Mutations in an antibody Fv designed against Naegleria dihydroneopterin aldolase

The target was dihydroneopterin aldolase from Naegleria, an enzyme of folate biosynthesis. The site was a largely helical surface rich in charged residues, bordered by strand and loop segments.

Target sequence: MPPYSLHDNQVSTSSSSERRNIASIGVLEHRVNCIIGVNPEERVNTQDILIDIEVQYDISQAAASDNVVDTFSYVDLRDLATELATTRKYQLLETFCVEFIDRVEKDYISKGVLSCFIQIKKPEVMKTTKYPYVALKRNFVQF

Starting Fv: VH: QVQLVQSGGGLVKPGGSLRLSCAASGFTVSKYRMSWIRQAPGKGLEWVSDIDPGSGETEYADFVKGRLTISRDNVKNSMYLHMNSLRVEDTAVYYCARFEYPDDVWGQGTLVTVSA VL: EIVMTQSPGTLSLSPGETATLSCRASQMLKYKVVAWYQQRRGQAPRLLIYGASKRATDTPDRFRGSGSGTDFILTISRLEPEDFAVYYCQYITGFTITFGQGTKLEIK

Backbone model:
């Protein structure tokens, strides 16, 4: 199976006879006060970070059944980000992003999750810039 | 398998010194916040010290500051607790731990006995 | 500094009963990063609950955590003989790790 960089395969893998409802669910600008960063002052002083999360998933079963057990909650995404941020003392934002996505993949791929995006913003570190950031997106499956 | 294997405990007189060892397998110790926890006989769990991922900054509980020092050897993939000026109240089982939910990793515990 | 205070100190119950263990923080916790540990005699602690309410790997569903703010509860329904142990709550910050003093659950 060739990787789907061939453009018609992504478009053509959606069956025209089976409608797929792909939804985005997530949180924007979730604020967490934590230890993060490589600079010495960052290791001994907390700072706020802003976390954006977006997961794409196939909602066809949940929408058809109207049953909460067939979906998952953006509260779970928020809580995972808070857990990692407040307990792990990450140095690199990149490490946080990768580990967050790894956990989402492990915990939620069986619930129909297709992709995960995370962006972490540090609003307190620059005077002339609103915030520096790191963002990562991983597609768990082609869709 | 992810494991922490401890060694280095024993009996020592007050004022003495010991070094406790905690060897990690299945993960890179410098990637994680690592901790020492102790438990005096018949008592509860008490946090002793942490070492940060990467850069290795350290934190200590107030009761042990100045006498106990945490360190890490990235080549041996191991963490240590250097214990000096030991007192009778330092008698405890010492655990090393990596707190990573939902799957913590704890060492098996090492008994340190400080007795005249 | 945040202190975690557990009650009761000792709880005497019979198998089949329901245990309720409390953990109170000395101030409002900004984040519900609270864990519960079981320690059987002669063993290292075992994680049961994290994030106040999420079961750790292989934790039986009779263990349930709840709470927010200052008050956190571990409920153990349908007690089995292996559940009679000491239980600790834990709170982690970027600077320190704090355990409660423990609740001993003993067979009546």
């Amino acid at each position: 199976m060739p990787p789907y960089s061939l453009h018609d395969n992504q478009v053509s893998t959606s069956s025209s006879s089976e409608r797929r409802n792909i939804a985005s669910i997530g949180v924007l600008e979730h604020r967490v006060n934590c230890i993060i960063g490589v600079n010495p002052e960052e290791r001994v002083n907390t700072q706020d970070i802003l976390i954006d999360i977006e997961v794409q998933y196939d909602i066809s079963q949940a929408a058809a059944s109207d049953n909460v057990v067939d979906t998952f909650s953006y509260v779970d995404l928020r809580d995972l980000a808070t857990e990692l941020a407040t307990t792990r003392k990450y140095q690199l934002l990149e490490t946080f992003c990768v580990e967050f996505i790894d956990r989402v993949e492990k915990d939620y791929i069986s619930k129909g999750v297709l992709s995960c995006f995370i962006q972490i913003k540090k609003p307190e570190v620059m005077k002339t810039t609103k915030y520096p950031y790191v963002a990562l997106k991983r597609n768990f499956v082609q869709f | 398998q992810v494991q922490l294997v401890q060694s280095g405990g024993g009996l020592v007189k007050p004022g003495g010194s010991l070094r406790l060892s905690c060897a990690a397998s299945g993960f890179t110790v410098s990637k994680y916040r690592m901790s020492w926890i102790r438990q005096a006989p018949g008592k509860g769990l008490e946090w002793v010290s942490d070492i940060d991922p990467g850069s290795g900054e350290t934190e200590y509980a107030d009761f042990v500051k100045g006498r106990l020092t945490i360190s890490r050897d990235n080549v041996k993939n191991s963490m240590y607790l250097h214990m000096n000026s030991l007192r009778v109240e330092d008698t405890a089982v010492y655990y090393c731990a990596r707190f990573e939910y939902p799957d913590d990793v704890w060492g098996q515990g090492t008994l340190v006995t400080v007795s005249a | 500094e945040i202190v975690m205070t557990q009650s009761p100190g000792t709880l005497s119950l019979s198998p089949g009963e329901t245990a309720t263990l409390s953990c109170r923080a000395s101030q409002m916790l900004k984040y519900k990063v609270v864990a519960w540990y079981q320690q059987r005699r002669g063993q290292a602690p075992r994680l049961l609950i994290y994030g106040a309410s999420k079961r750790a790997t292989d934790t039986p569903d009779r263990f349930r955590g709840s709470g927010s703010g200052t008050d956190f509860i571990l409920t153990i329904s349908r007690l089995e003989p292996e559940d009679f142990a000491v239980y600790y709550c834990q709170y982690i910050t970027g600077f320190t790790i704090t355990f409660g003093q423990g609740t001993k659950l003993e067979i009546k």

Residues were numbered sequentially along each chain, without an antibody numbering scheme; those not marked heavy-chain or light-chain belong to the target. All structures and binding outcomes were predictions, with no measured affinities behind them. Each candidate was made from, and compared with, the best design so far, termed the incumbent.

(1) For heavy-chain D52F and E57I with light-chain F95S, the predicted outcome was a large loss of affinity. In the starting design, heavy-chain D52 formed salt bridges with R43 and K89, heavy-chain E57 lay against R43, and light-chain F95 packed on I35, V44 and T46. The candidate could not be placed reliably on the target. Removing acids beside basic residues and shrinking a hydrophobic contact were both plausible causes.

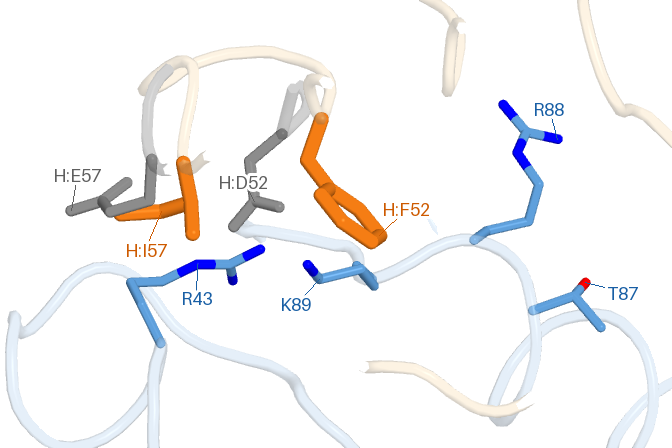
Heavy-chain D52F and E57I overlaid on the incumbent's pose near R43, T87, R88 and K89, with old side chains gray, new ones orange and target residues blue. Each close-up shows one of several predicted models, with close polar atoms joined by dashes; a bond that most other predictions lack is treated as absent in the text.

(2) Relative to the incumbent, heavy-chain Y32G and D52G with light-chain Y50F were predicted to bind far worse. Heavy-chain Y32 had no stable target contact, whereas light-chain Y50 rested on E83. No dependable pose emerged. The heavy-chain D52 carboxylate was again missing, although the glycines might also have loosened their loops.

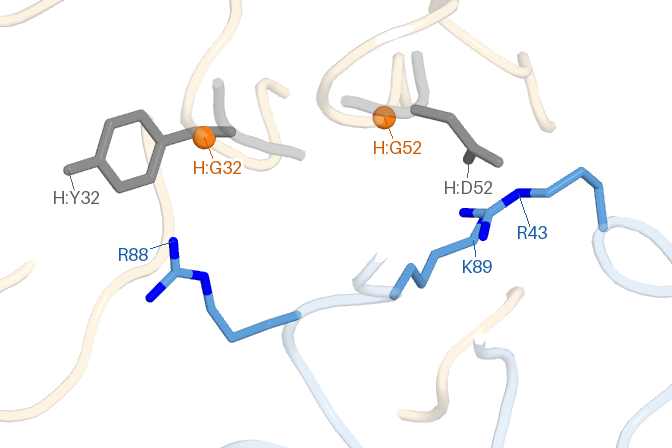
Heavy-chain D52G and Y32G overlaid on the incumbent's pose near R43, R88 and K89.

(3) In the heavy-chain P102D candidate, modelled recognition of the target was poorer. The proline had only grazed R103; the aspartate formed a salt bridge with it but sat near the like-charged D107. Heavy-chain Y101 gained packing on L80 and L84 but lost its backbone hydrogen bond to R103. Heavy-chain K31 gained a backbone hydrogen bond to R88, while heavy-chain D103 lost its salt bridge with K106. Repulsion and rearrangement of CDR-H3 apparently outweighed the gains.

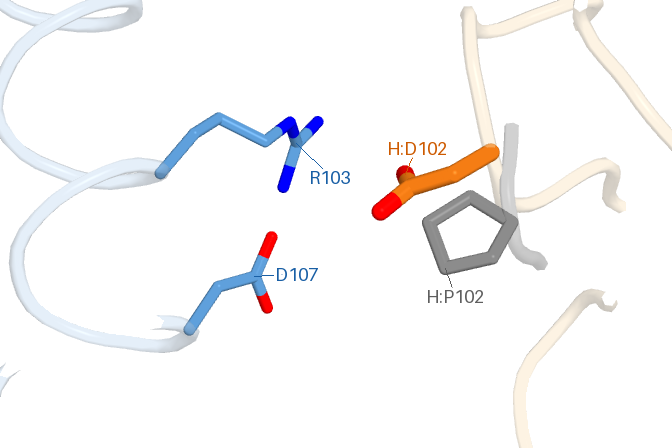
Heavy-chain P102D with R103 and D107.

(4) The computed effect of heavy-chain E57F and E100G with light-chain K54T was a large reduction in binding. Heavy-chain E100 had paired with R88, and light-chain K54 with D76. These mutations, like the one beside R43, removed a charge complementary to the target. The resulting pose was too uncertain to apportion blame.

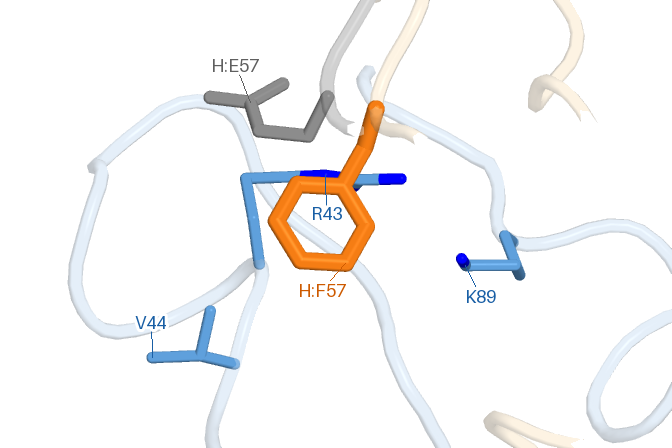
Heavy-chain E57F overlaid on the incumbent's pose near R43, V44 and K89.

(5) Heavy-chain S55T and Y101L with light-chain K30Y produced much looser predicted binding. Heavy-chain S55 had hydrogen-bonded to Q91, heavy-chain Y101 had packed on E83 with its backbone bonded to R103, and light-chain K30 had only brushed N33. No reliable complex was obtained. Leucine may have covered the helix less well than tyrosine, but that mutation was not tested alone.

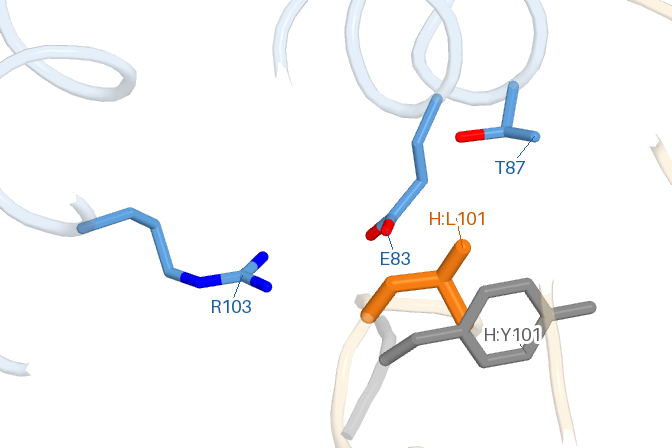
Heavy-chain Y101L overlaid on the incumbent's pose near E83, T87 and R103.

(6) The candidate with heavy-chain G54A and P102E and light-chain F95N was expected to bind far less strongly than the incumbent. Light-chain N95 gave up the packing on I35, V44 and T46 and scarcely reached K89. Heavy-chain A54, like the glycine, made only marginal contact with Q91. Heavy-chain E102 paired with R103 but lay near D107, as the aspartate had. Heavy-chain E100 also gained a salt bridge with R103, while the bridge from heavy-chain D52 to K89 and the backbone bond from heavy-chain Y101 to R103 disappeared. The new ion pairs apparently could not offset these losses.

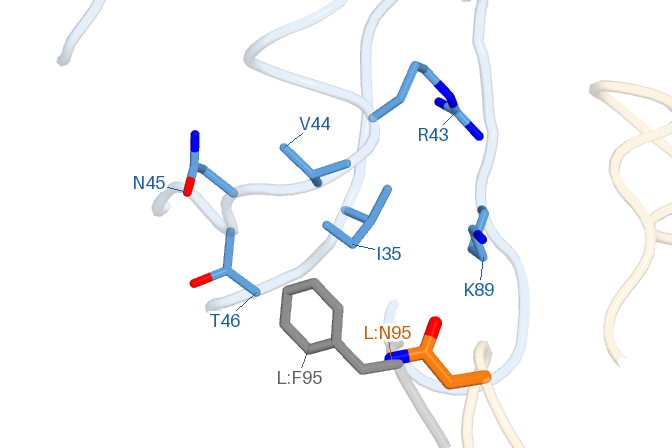
Light-chain F95N with I35, R43, V44, N45, T46 and K89.

(7) For heavy-chain E57W, the prediction was a large drop in affinity. The glutamate had packed against R43; with tryptophan, no credible pose was found. This single mutation suggested that a neutral, bulky residue suited the basic surroundings poorly, consistent with the isoleucine and phenylalanine candidates.

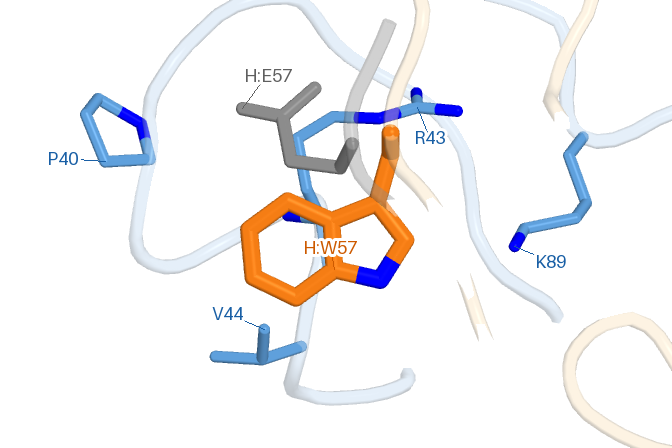
Heavy-chain E57W overlaid on the incumbent's pose near P40, R43, V44 and K89.

(8) Compared with the incumbent, heavy-chain G54Q was predicted to bind far worse. The glycine had made only glancing contact with Q91, and the candidate's position on the target was unresolved, so contacts did not explain the result. CDR-H2 may need glycine's backbone freedom here, which would also fit the alanine in candidate 6.

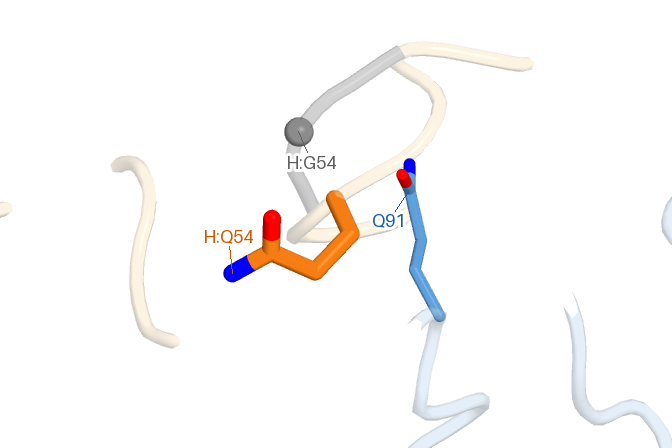
Heavy-chain G54Q overlaid on the incumbent's pose near Q91.

(9) With heavy-chain D52H and light-chain I92Y and F95I, modelled recognition was much poorer. Light-chain I92 had packed on T87. The candidate enlarged that residue, removed the neighbouring light-chain F95 ring and replaced the acid facing R43 and K89. Without a trustworthy pose, these effects could not be separated.

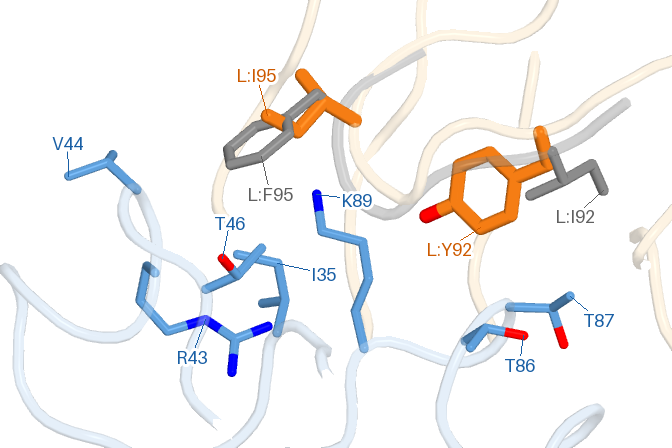
Light-chain I92Y and F95I overlaid on the incumbent's pose near I35, R43, V44, T46, T86, T87 and K89.

(10) The predicted effect of heavy-chain R33L, D52F and E100A was a severe reduction in binding. Heavy-chain R33 had hydrogen-bonded to the T87 backbone and packed on K89 despite their like charges. No convincing pose was obtained. Any relief of repulsion was presumably outweighed by losing that hydrogen bond and the acids serving R43, R88 and K89.

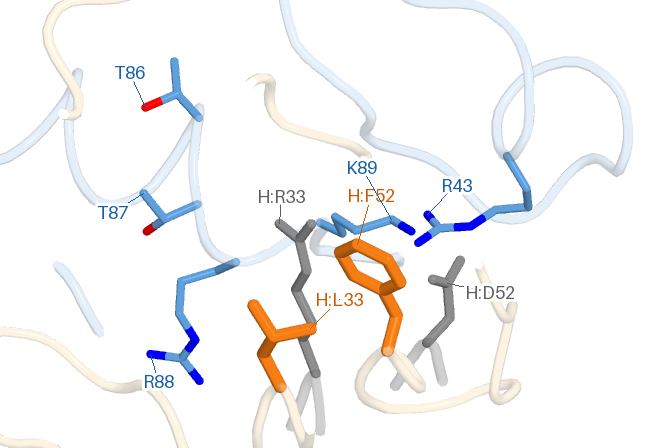
Heavy-chain D52F and R33L overlaid on the incumbent's pose near R43, T86, T87, R88 and K89.

(11) Light-chain I92R produced tighter predicted binding and became the incumbent. Arginine, whose long aliphatic stem can stand in for a hydrophobic residue, retained the packing on T87. Heavy-chain P53 gained packing on R88 and light-chain F95 on K89, while heavy-chain D52 lost its salt bridge with K89 and heavy-chain E57 its packing on R43. These shifts did not clearly explain the gain, though a positive charge may have suited the nearby E83.

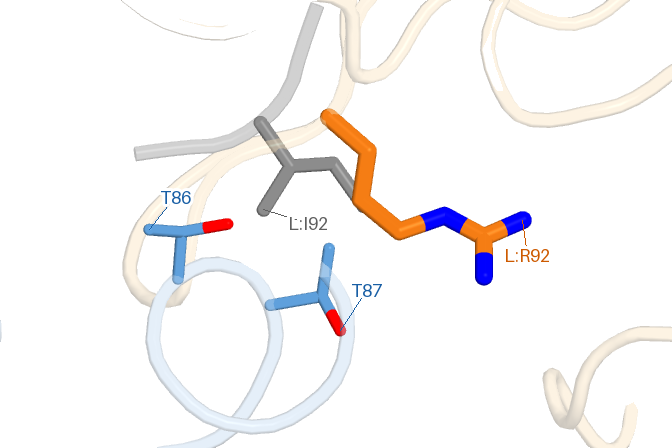
Light-chain I92R with T86 and T87.

(12) The light-chain G94A candidate appeared, by prediction, to bind far less strongly than the new incumbent, and was set aside. The glycine had formed a backbone-to-backbone hydrogen bond with T86; with alanine, no reliable pose was found. The added methyl group may have been hard to accommodate in this particular background.

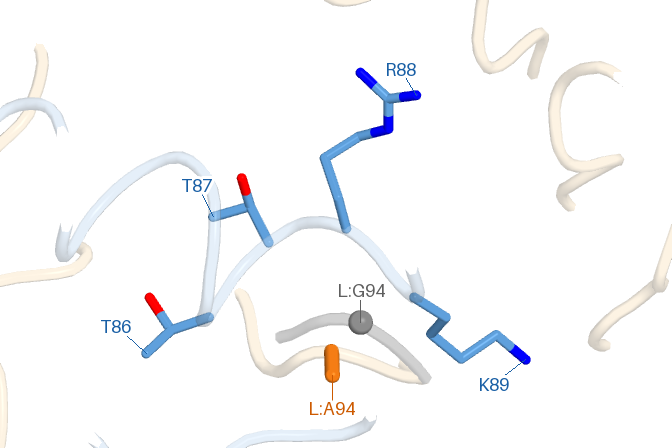
Light-chain G94A overlaid on the incumbent's pose near T86, T87, R88 and K89.

(13) For heavy-chain D52E and P102G with light-chain G94A, the predicted outcome was a gain of affinity, and this candidate became the incumbent. Heavy-chain D52 had by then only skimmed R43 and K89. The longer glutamate packed on R88 and K89, formed a salt bridge with R88 and hydrogen-bonded to the K89 backbone. Light-chain A94 kept the T86 bond and added packing on T87 and K89.

Heavy-chain G102 lost the proline's faint contacts, but heavy-chain E100 gained a salt bridge with R88 and a backbone bond to R103, and heavy-chain Y101 packed on D79. Heavy-chain E57 lost a salt bridge with K89. Longer reach and a more flexible CDR-H3 may have reseated the Fv so that the alanine fitted, but no single mutation could be credited.

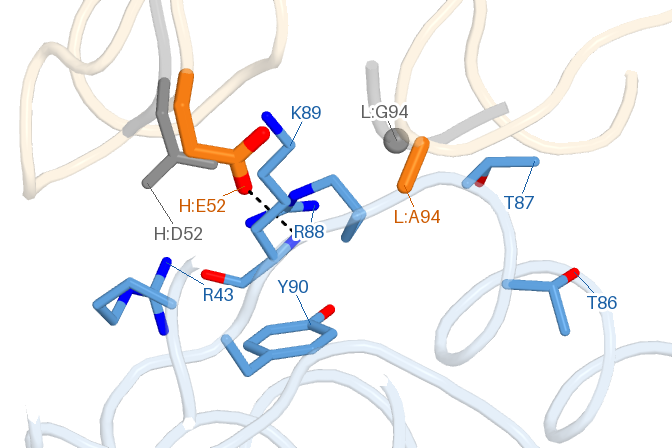
Light-chain G94A and heavy-chain D52E with R43, T86, T87, R88, K89 and Y90.

(14) Relative to the incumbent, heavy-chain P53M was predicted to bind about equally well. Methionine preserved the proline's packing on R88 and extended it to Y90. The extra contact brought no evident benefit, and the mutation was not retained.

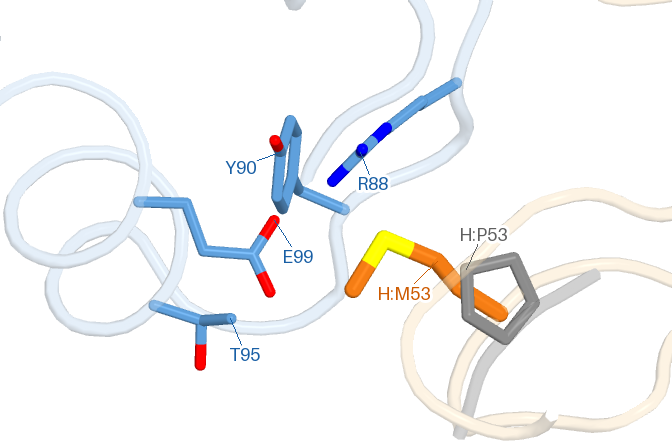
Heavy-chain P53M with R88, Y90, T95 and E99.

The best design overall was candidate 13, carrying heavy-chain D52E and P102G and light-chain I92R and G94A. It was predicted to bind far better than the starting Fv, with a confidently modelled interface.

Final Fv: VH: QVQLVQSGGGLVKPGGSLRLSCAASGFTVSKYRMSWIRQAPGKGLEWVSDIEPGSGETEYADFVKGRLTISRDNVKNSMYLHMNSLRVEDTAVYYCARFEYGDDVWGQGTLVTVSA VL: EIVMTQSPGTLSLSPGETATLSCRASQMLKYKVVAWYQQRRGQAPRLLIYGASKRATDTPDRFRGSGSGTDFILTISRLEPEDFAVYYCQYRTAFTITFGQGTKLEIK

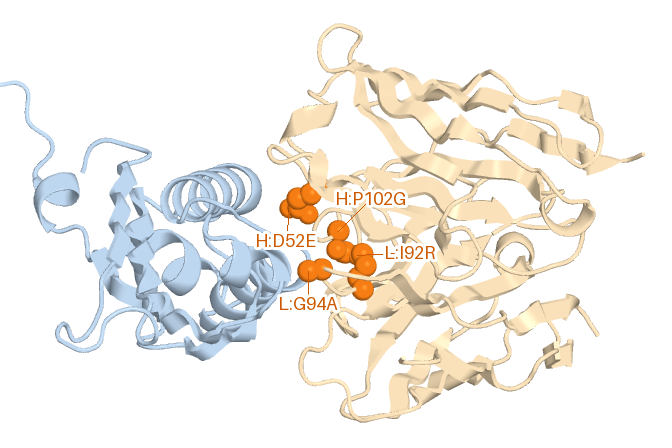
The final complex, with the target pale blue, the Fv pale orange and side chains differing from the start as orange spheres.

The predictions favored acids facing the target's basic residues: heavy-chain E52 and E100 at R88, E57 at R43, E59 at K89 and D103 at K106. The acidic part of the helix was met by basic residues, light-chain K54 at D76 and D79 and light-chain R92 at E83. Aromatic side chains supplied much of the packing, with heavy-chain Y101 over D79, L80, E83 and R103, light-chain Y31 on V32, T82 and T86, and light-chain F95 on I35 and K89. Heavy-chain R33 and light-chain A94 hydrogen-bonded to the backbone of T87 and T86, respectively.

The predictions disfavored tryptophan at heavy-chain 57, glutamine in place of heavy-chain G54, an acid at heavy-chain 102 beside D107, and light-chain G94A without its accompanying heavy-chain mutations. Removing the acid at heavy-chain 52 or 100, or the ring at light-chain 95, also fared poorly, although these changes were tested only in combinations.